Client: The target is a Mesorhizobium AsnC/Lrp ligand binding domain-containing protein: MIQAGKTGLDDFMSISDERPIGCPQTVIVEVTAKSGKLDLLDGMKRRFLNCPQVQQCYHVTGEADFILLINTRDMGEYTSLTRQLFFKEGNVKSFRTCVIMEEVKSVGPIPL

My starting nanobody is: EVQLVESGGGLVQAGGSLRLSCVASGIIVELQILAWYRQPPGNERDWVATIVDGNTYYADSVKGRFTVSRDNAKNTLYLQMNSLEPEDTATYYCWDVHSQIWGQGTLVTVSS

Structure prediction before any mutation:
């Protein structure tokens, strides 16, 4: 919140408005790959990167391989979208959905 | 592999009620996200309702009339349909998001 010429709050509000209007359904998805082979993981990354509803995608340590933040218009769009994203022939062993009940803290300053 | 079998469809008069069941069997570790879809004659499959752990979500066209619930001990998903309208006429399908498996469907016909 340090931009000259604007209030920092207005800039954060503009940042929070990056989400598509009319897409209030937010889910976090933990994805576990079948294989850790680099070409298969790269294929998964490309698929997630090319999906507009996948707002964020992280390759992570731990039990899951990827963490995705997905925005959709409703739960129906999400459940239908899983067919495109998390099919078994796409190197997906399993996935788990965490539905956001409340954004307790949405966007904070990036510590640099 | 998971198998899903719907039952409870039939002919009902407008204003009536019907309860659908979807029994899951086979190798089932955990059913996180179960959904109901319906396919009206000559149309695409439409989302009806989803249950995620205990949280329920509904399409606008059925909200307030339909209730989804589950019995984890029996691996059974239910759809209670009240105040039925002729526009609710469709084949109703159960969908397990985690396994990406559809059931065979059960026909509901609502006569005026």
């Amino acid at each position: 919140m340090i931009q000259a010429g604007k209030t920092g709050l207005d800039d954060f509000m503009s940042i929070s408005d990056e989400r598509p209007i009319g897409c209030p359904q937010t889910v976090i998805v933990e994805v576990t790959a079948k294989s850790g082979k680099l070409d298969l993981l790269d294929g998964m990354k490309r698929r997630f990167l090319n999906c507009p509803q996948v707002q964020q995608c992280y390759h992570v340590t731990g039990e899951a391989d990827f963490i995705l933040l997905i925005n959709t218009r409703d739960m129906g769009e999400y459940t239908s979208l899983t067919r495109q994203l998390f099919f078994k022939e796409g190197n997906v062993k399993s996935f788990r959905t965490c539905v956001i009940m409340e954004e307790v803290k949405s966007v904070g300053p990036i510590p640099l | 592999e998971v198998q899903l079998v719907e039952s409870g469809g039939g002919l009902v008069q407008a204003g009536g009620s019907l309860r659908l069941s979807c029994v899951a069997s086979g190798i089932i570790v955990e059913l996180q996200i179960l959904a109901w879809y319906r396919q009206p004659p000559g149309n695409e499959r439409d989302w009806v309702a989803t249950i995620v752990d205990g949280n329920t979500y509904y399409a606008d066209s059925v909200k307030g009339r339909f209730t989804v619930s589950r019995d984890n001990a029996k691996n059974t998903l239910y759809l209670q349909m009240n105040s039925l309208e002729p526009e609710d006429t469709a084949t109703y399908y159960c969908w397990d998001v985690h396994s990406q498996i559809w059931g065979q469907g059960t026909l509901v016909t609502v006569s005026s």

Where do they meet?

Consultant: At the target's helical stretch from M75 to F87, strand residues F95 to V99, and nearby Q25, D74 and M101. The binder uses all three CDRs plus framework Y37, W47 and their neighbours. Numbering is sequential, not an antibody scheme. All structures and binding changes here are computed, with no measurement to confirm them. Each design is compared with the template, the best so far.

Client: What would you anticipate from Q32A+Q100E?

Consultant: A predicted decline. In CDR1, alanine loses Q32's hydrogen bond to the target's T97 backbone. In CDR3, glutamate trades a hydrogen bond to target T82 for a salt bridge with R83 and contact with F87. The gains apparently don't cover the losses.

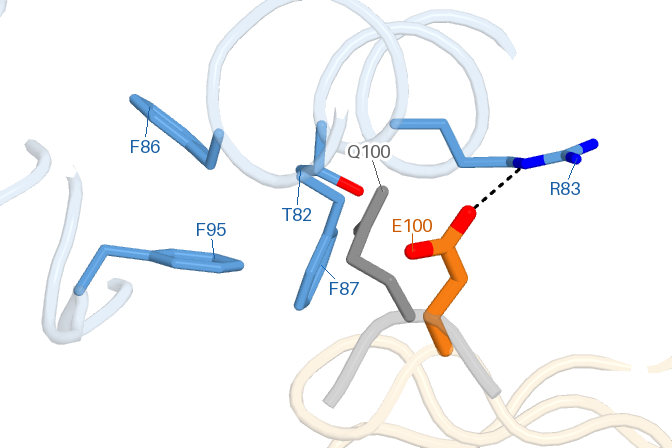
Binder Q100E beside target T82, R83 and F87, with the old side chain gray, the new orange and the target blue. Only one of the repeated predictions is pictured each time, with dashes for its possible hydrogen bonds; the description keeps to bonds found in a majority of the models.

Client: Does Q32D+Q100E bind better or worse?

Consultant: Worse, by prediction. Aspartate also finds no steady partner, while E100 again pairs with target R83. Both designs alter both positions, so neither swap alone can be blamed.

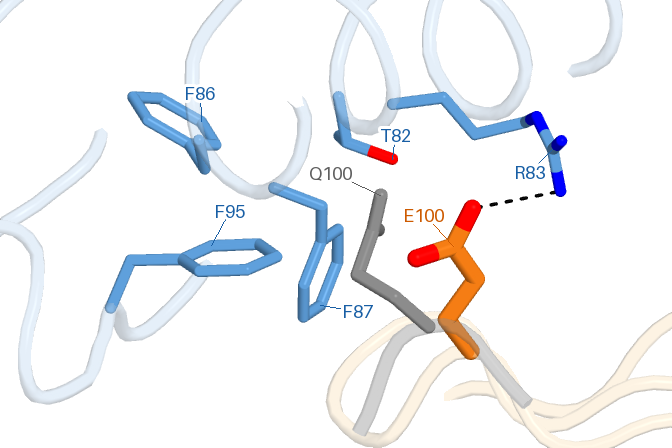
Binder Q100E near target T82, R83 and F87.

Client: Would N55L+V97M disrupt binding?

Consultant: No, modelled binding looks undisturbed. In CDR2, leucine only grazes target M101, which asparagine rested against. Methionine keeps valine's contacts with target T79, T82 and F95 and adds Y78, but binder Q32 loses its hydrogen bond. The template stays.

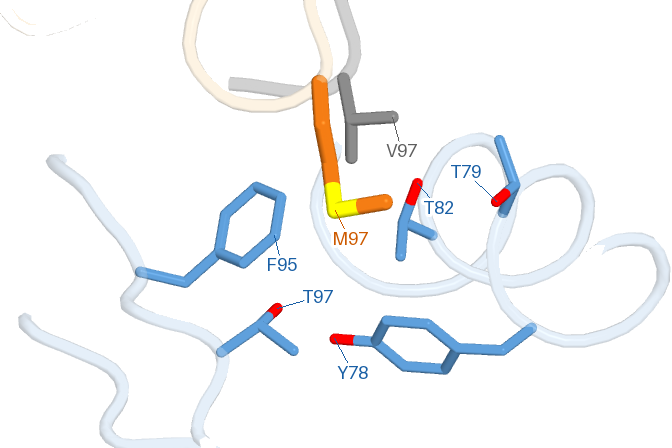
Binder V97M among target Y78, T79, T82 and F95.

Client: Does N55S+Y57V reduce the hold?

Consultant: Yes, the predicted hold drops sharply. These CDR2 residues lie against target M101 and M75 in the template. The variant cannot be placed reliably, so losing the ring's cover over M75 is only a possible cause.

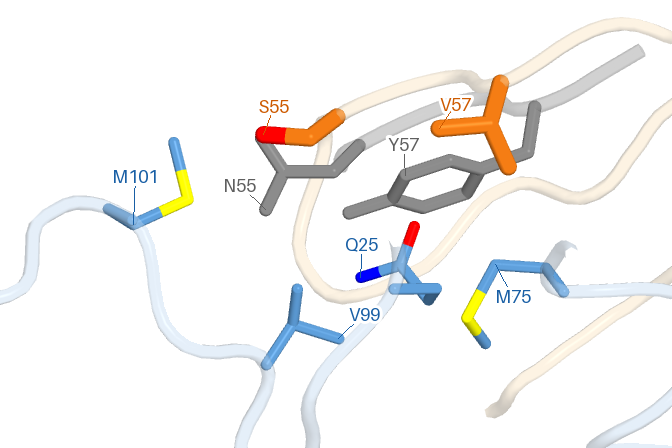
Binder N55S and Y57V near target M75, V99 and M101.

Client: Does T50I+Q100D strengthen binding?

Consultant: Yes, it is predicted to, and this becomes the template. Isoleucine keeps threonine's contacts with target M75 and T79, offering a greasier surface that may suit methionine. Aspartate gives up the hydrogen bond to target T82, salt-bridges R83 and meets F87. Glutamate made that bridge too, so the bridge alone guarantees no gain.

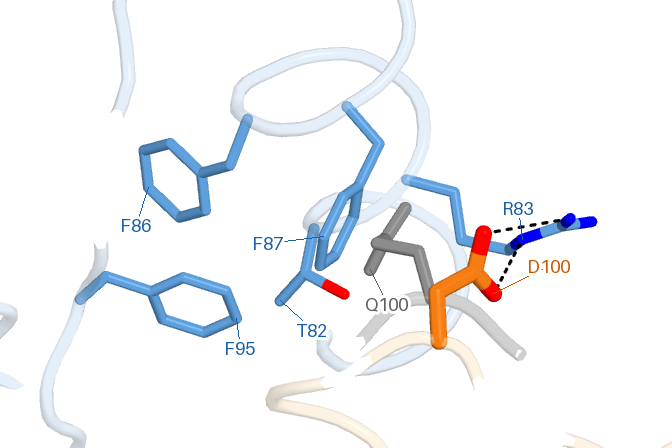
Binder Q100D beside target T82, R83 and F87.

Client: Evaluate the effect of I50Y+W95D on affinity.

Consultant: Computed affinity falls steeply, and no dependable pose emerges. In the template, I50 meets target M75 and T79, while CDR3's W95 covers T79 and R83. Tyrosine might crowd the helix, and aspartate removes a broad nonpolar face.

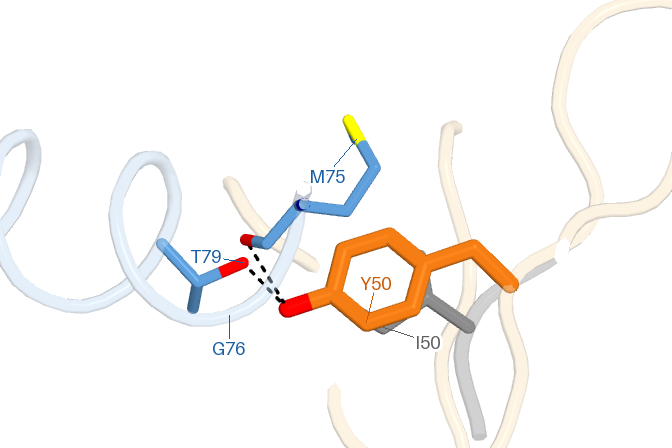
Binder I50Y near target M75, G76 and T79.

Client: What do you expect from V97I+H98D?

Consultant: A large predicted decline. Isoleucine extends valine's contact from target T79 to Y78, T82 and F95. But H98 lies along target F95, R96 and T97, hydrogen-bonding to T97, whereas aspartate merely brushes the area. Losing that grip on the strand probably matters.

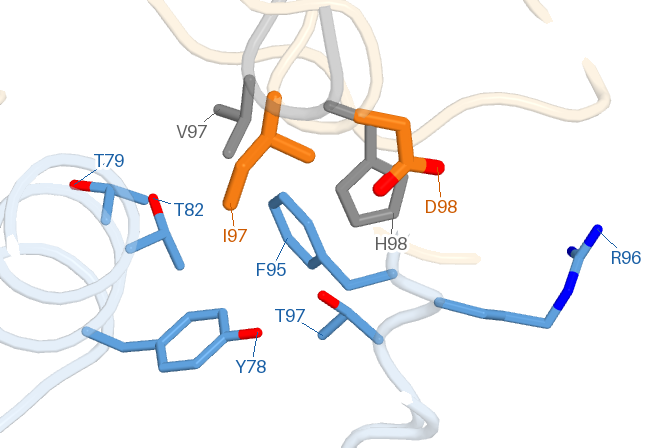
Binder V97I and H98D near target T79, T82, F95 and T97.

Client: Is V97P+H98F better or worse?

Consultant: Much worse, in the predictions. Proline loses target T79 and only skims T82 and F95. Phenylalanine shifts to target S94, abandoning histidine's contacts. It has no side-chain hydrogen-bonding group, though proline may also distort the loop.

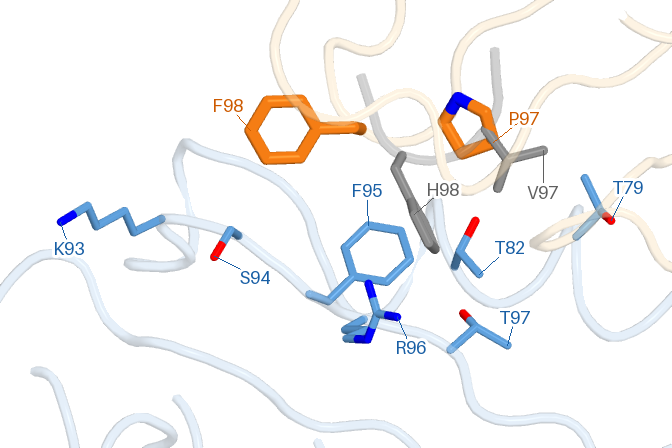
Binder V97P and H98F near target T79, S94, F95 and T97.

Client: Would H98R+S99A disrupt binding?

Consultant: Yes, severely, as modelled. Arginine touches target F95 and hydrogen-bonds to its backbone, but lets go of R96 and T97. Alanine loses only serine's faint contact with target F87, making position 98 the likelier cause.

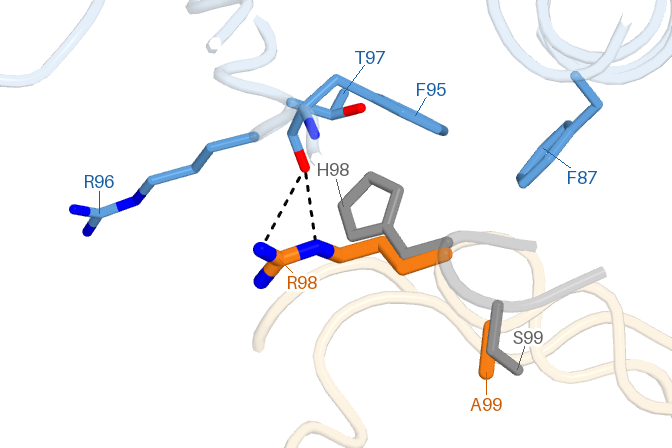
Binder H98R and S99A near target F87, F95, R96 and T97.

Client: Does V97Y+S99D reduce the hold?

Consultant: Yes, the expected hold is far weaker. Tyrosine reaches beyond target T79 to T82, R83, F87 and F95, hydrogen-bonding to the helix, while aspartate grazes R83 instead of F87. Binder H98, however, loses target F95 and R96. The bulky newcomer may displace its neighbour.

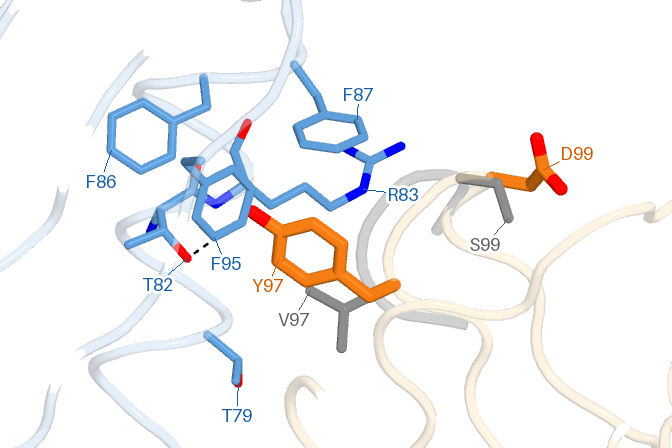
Binder V97Y and S99D near target T82, R83, F87 and F95, with the old binder laid onto the new pose.

Client: Does I33L+Y57F strengthen binding?

Consultant: Yes, predicted binding improves, and both swaps enter the template. CDR1's residue 33 still meets target T97, and ring 57 still meets M75, where dropping the hydroxyl may suit the nonpolar surroundings. Elsewhere, binder E30 gains a salt bridge with target R96, and binder V52 and V97 regain target V99 and T82, respectively, suggesting a subtle reseating.

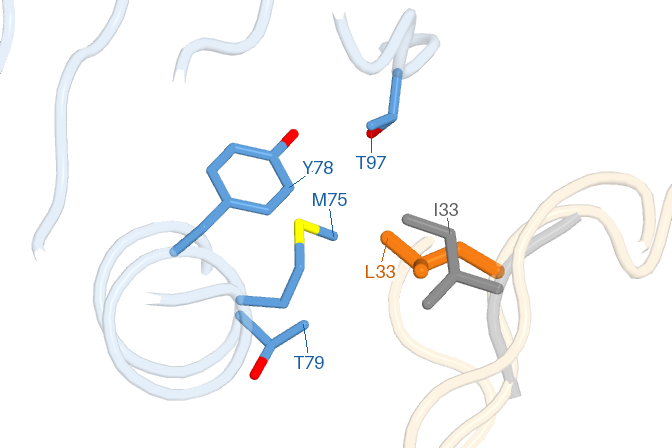
Binder I33L among target M75, Y78, T79 and T97.

Client: How does E30S+N55R affect affinity?

Consultant: There is no discernible predicted effect, so the template stands. Serine loses the salt bridge with target R96, and arginine meets M101 as asparagine does. That bridge seems dispensable, unless arginine compensates.

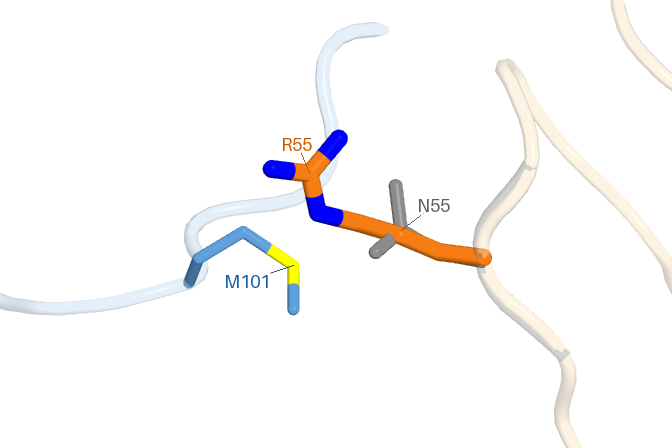
Binder N55R beside target M101.

Client: What would you anticipate from V52I+H98Y?

Consultant: A predicted improvement, giving a new template. In CDR2, isoleucine meets target T97 where valine met V99. Tyrosine keeps histidine's contacts with target F95, R96 and T97 and hydrogen-bonds to T97's backbone. A larger ring with a polar tip plausibly suits this strand, though the swaps share the credit. The gain comes despite losing binder E30's salt bridge and Q32's hydrogen bond.

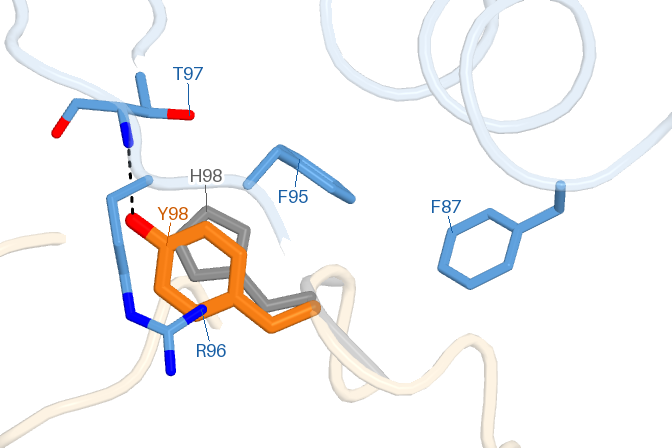
Binder H98Y along target F95, R96 and T97.

Client: Does W95E+Y98M bind better or worse?

Consultant: Far worse, by prediction. Glutamate salt-bridges target R83 but loses tryptophan's cover over T79. Methionine only grazes target F87 and F95, with no hydrogen bond to T97. A charge pair apparently cannot replace these rings.

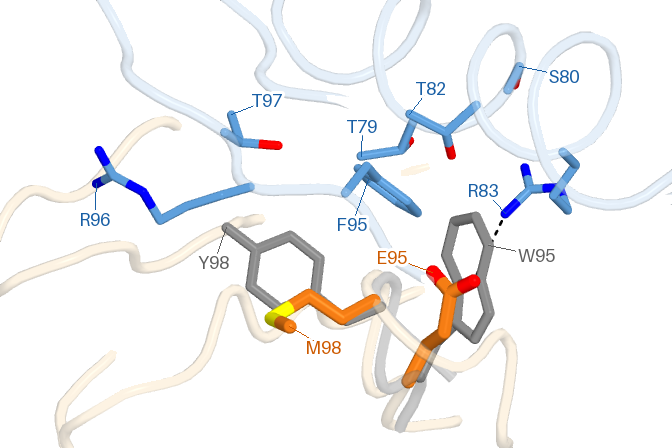
Binder W95E and Y98M near target T79, R83, F95 and T97.

Client: Would L33I+F57Y disrupt binding?

Consultant: Yes, modelled binding weakens on undoing this pair. Isoleucine sits against target T97, where leucine now lightly touches M75, Y78, T79 and T97. Tyrosine keeps target M75 but loses V99, and binder Y98 loses packing against target T97. This supports the pair without separating its members.

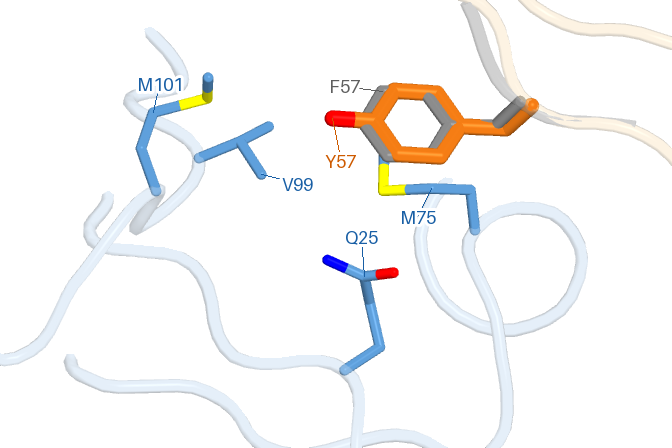
Binder F57Y near target M75, V99 and M101.

Client: Does N55S+D100R reduce the hold?

Consultant: Yes, the predicted hold is reduced. Serine scarcely reaches target M101. Arginine leaves target R83 and F87, instead meeting K88 and hydrogen-bonding to the backbones of F86, V92 and K93. Like charges may drive it from R83.

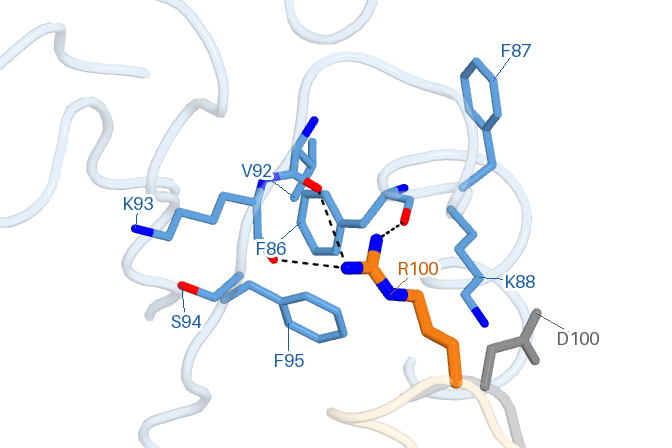
Binder D100R near target F86, K88, V92 and K93.

Client: Does L33F+D100K strengthen binding?

Consultant: No, computed binding gets much weaker. Phenylalanine presses against target M75, Y78 and T79, which leucine only brushes. Lysine keeps target F87 but loses the R83 salt bridge, and binder Y37 loses its hydrogen bond to target S80. Crowding, charge reversal or both could be responsible.

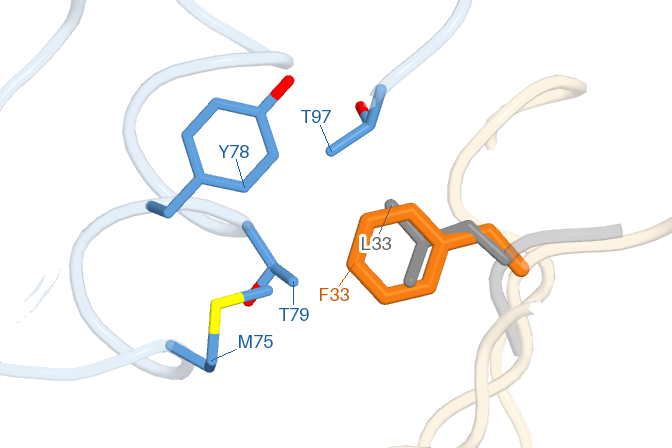
Binder L33F among target M75, Y78, T79 and T97.

Client: Which design comes out best?

Consultant: The one carrying I33L+T50I+V52I+Y57F+H98Y+Q100D, predicted to bind far better than the start, with a confidently modelled interface: EVQLVESGGGLVQAGGSLRLSCVASGIIVELQLLAWYRQPPGNERDWVAIIIDGNTFYADSVKGRFTVSRDNAKNTLYLQMNSLEPEDTATYYCWDVYSDIWGQGTLVTVSS

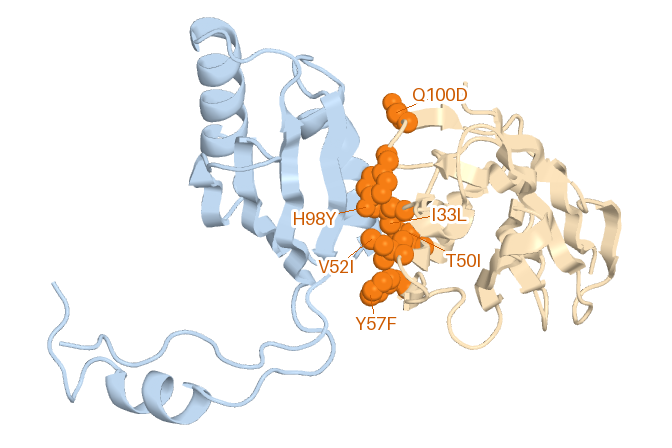
The whole final complex, with the target pale blue, the binder pale orange and side chains that differ from the start as orange spheres.

Client: So what does this target want?

Consultant: The predictions favor nonpolar cover over its helix and adjoining strand: binder I50, I52 and F57 around target M75, T79, T97 and V99, with leucine at binder 33. Binder W95 covers target T79 and R83, and Y37 and W47, never varied, also hold this face. They favor a ring that can hydrogen-bond at binder 98, along target F95 to T97, and aspartate at binder 100, facing R83. Binder 30 and 55 look more tolerant.

The designs predicted to lose suggest avoiding acids at binder 95, positive charge at 100, proline or tyrosine at 97, and stripping the ring from 57 or 98. Since swaps always come in pairs here, each single-position preference remains an inference.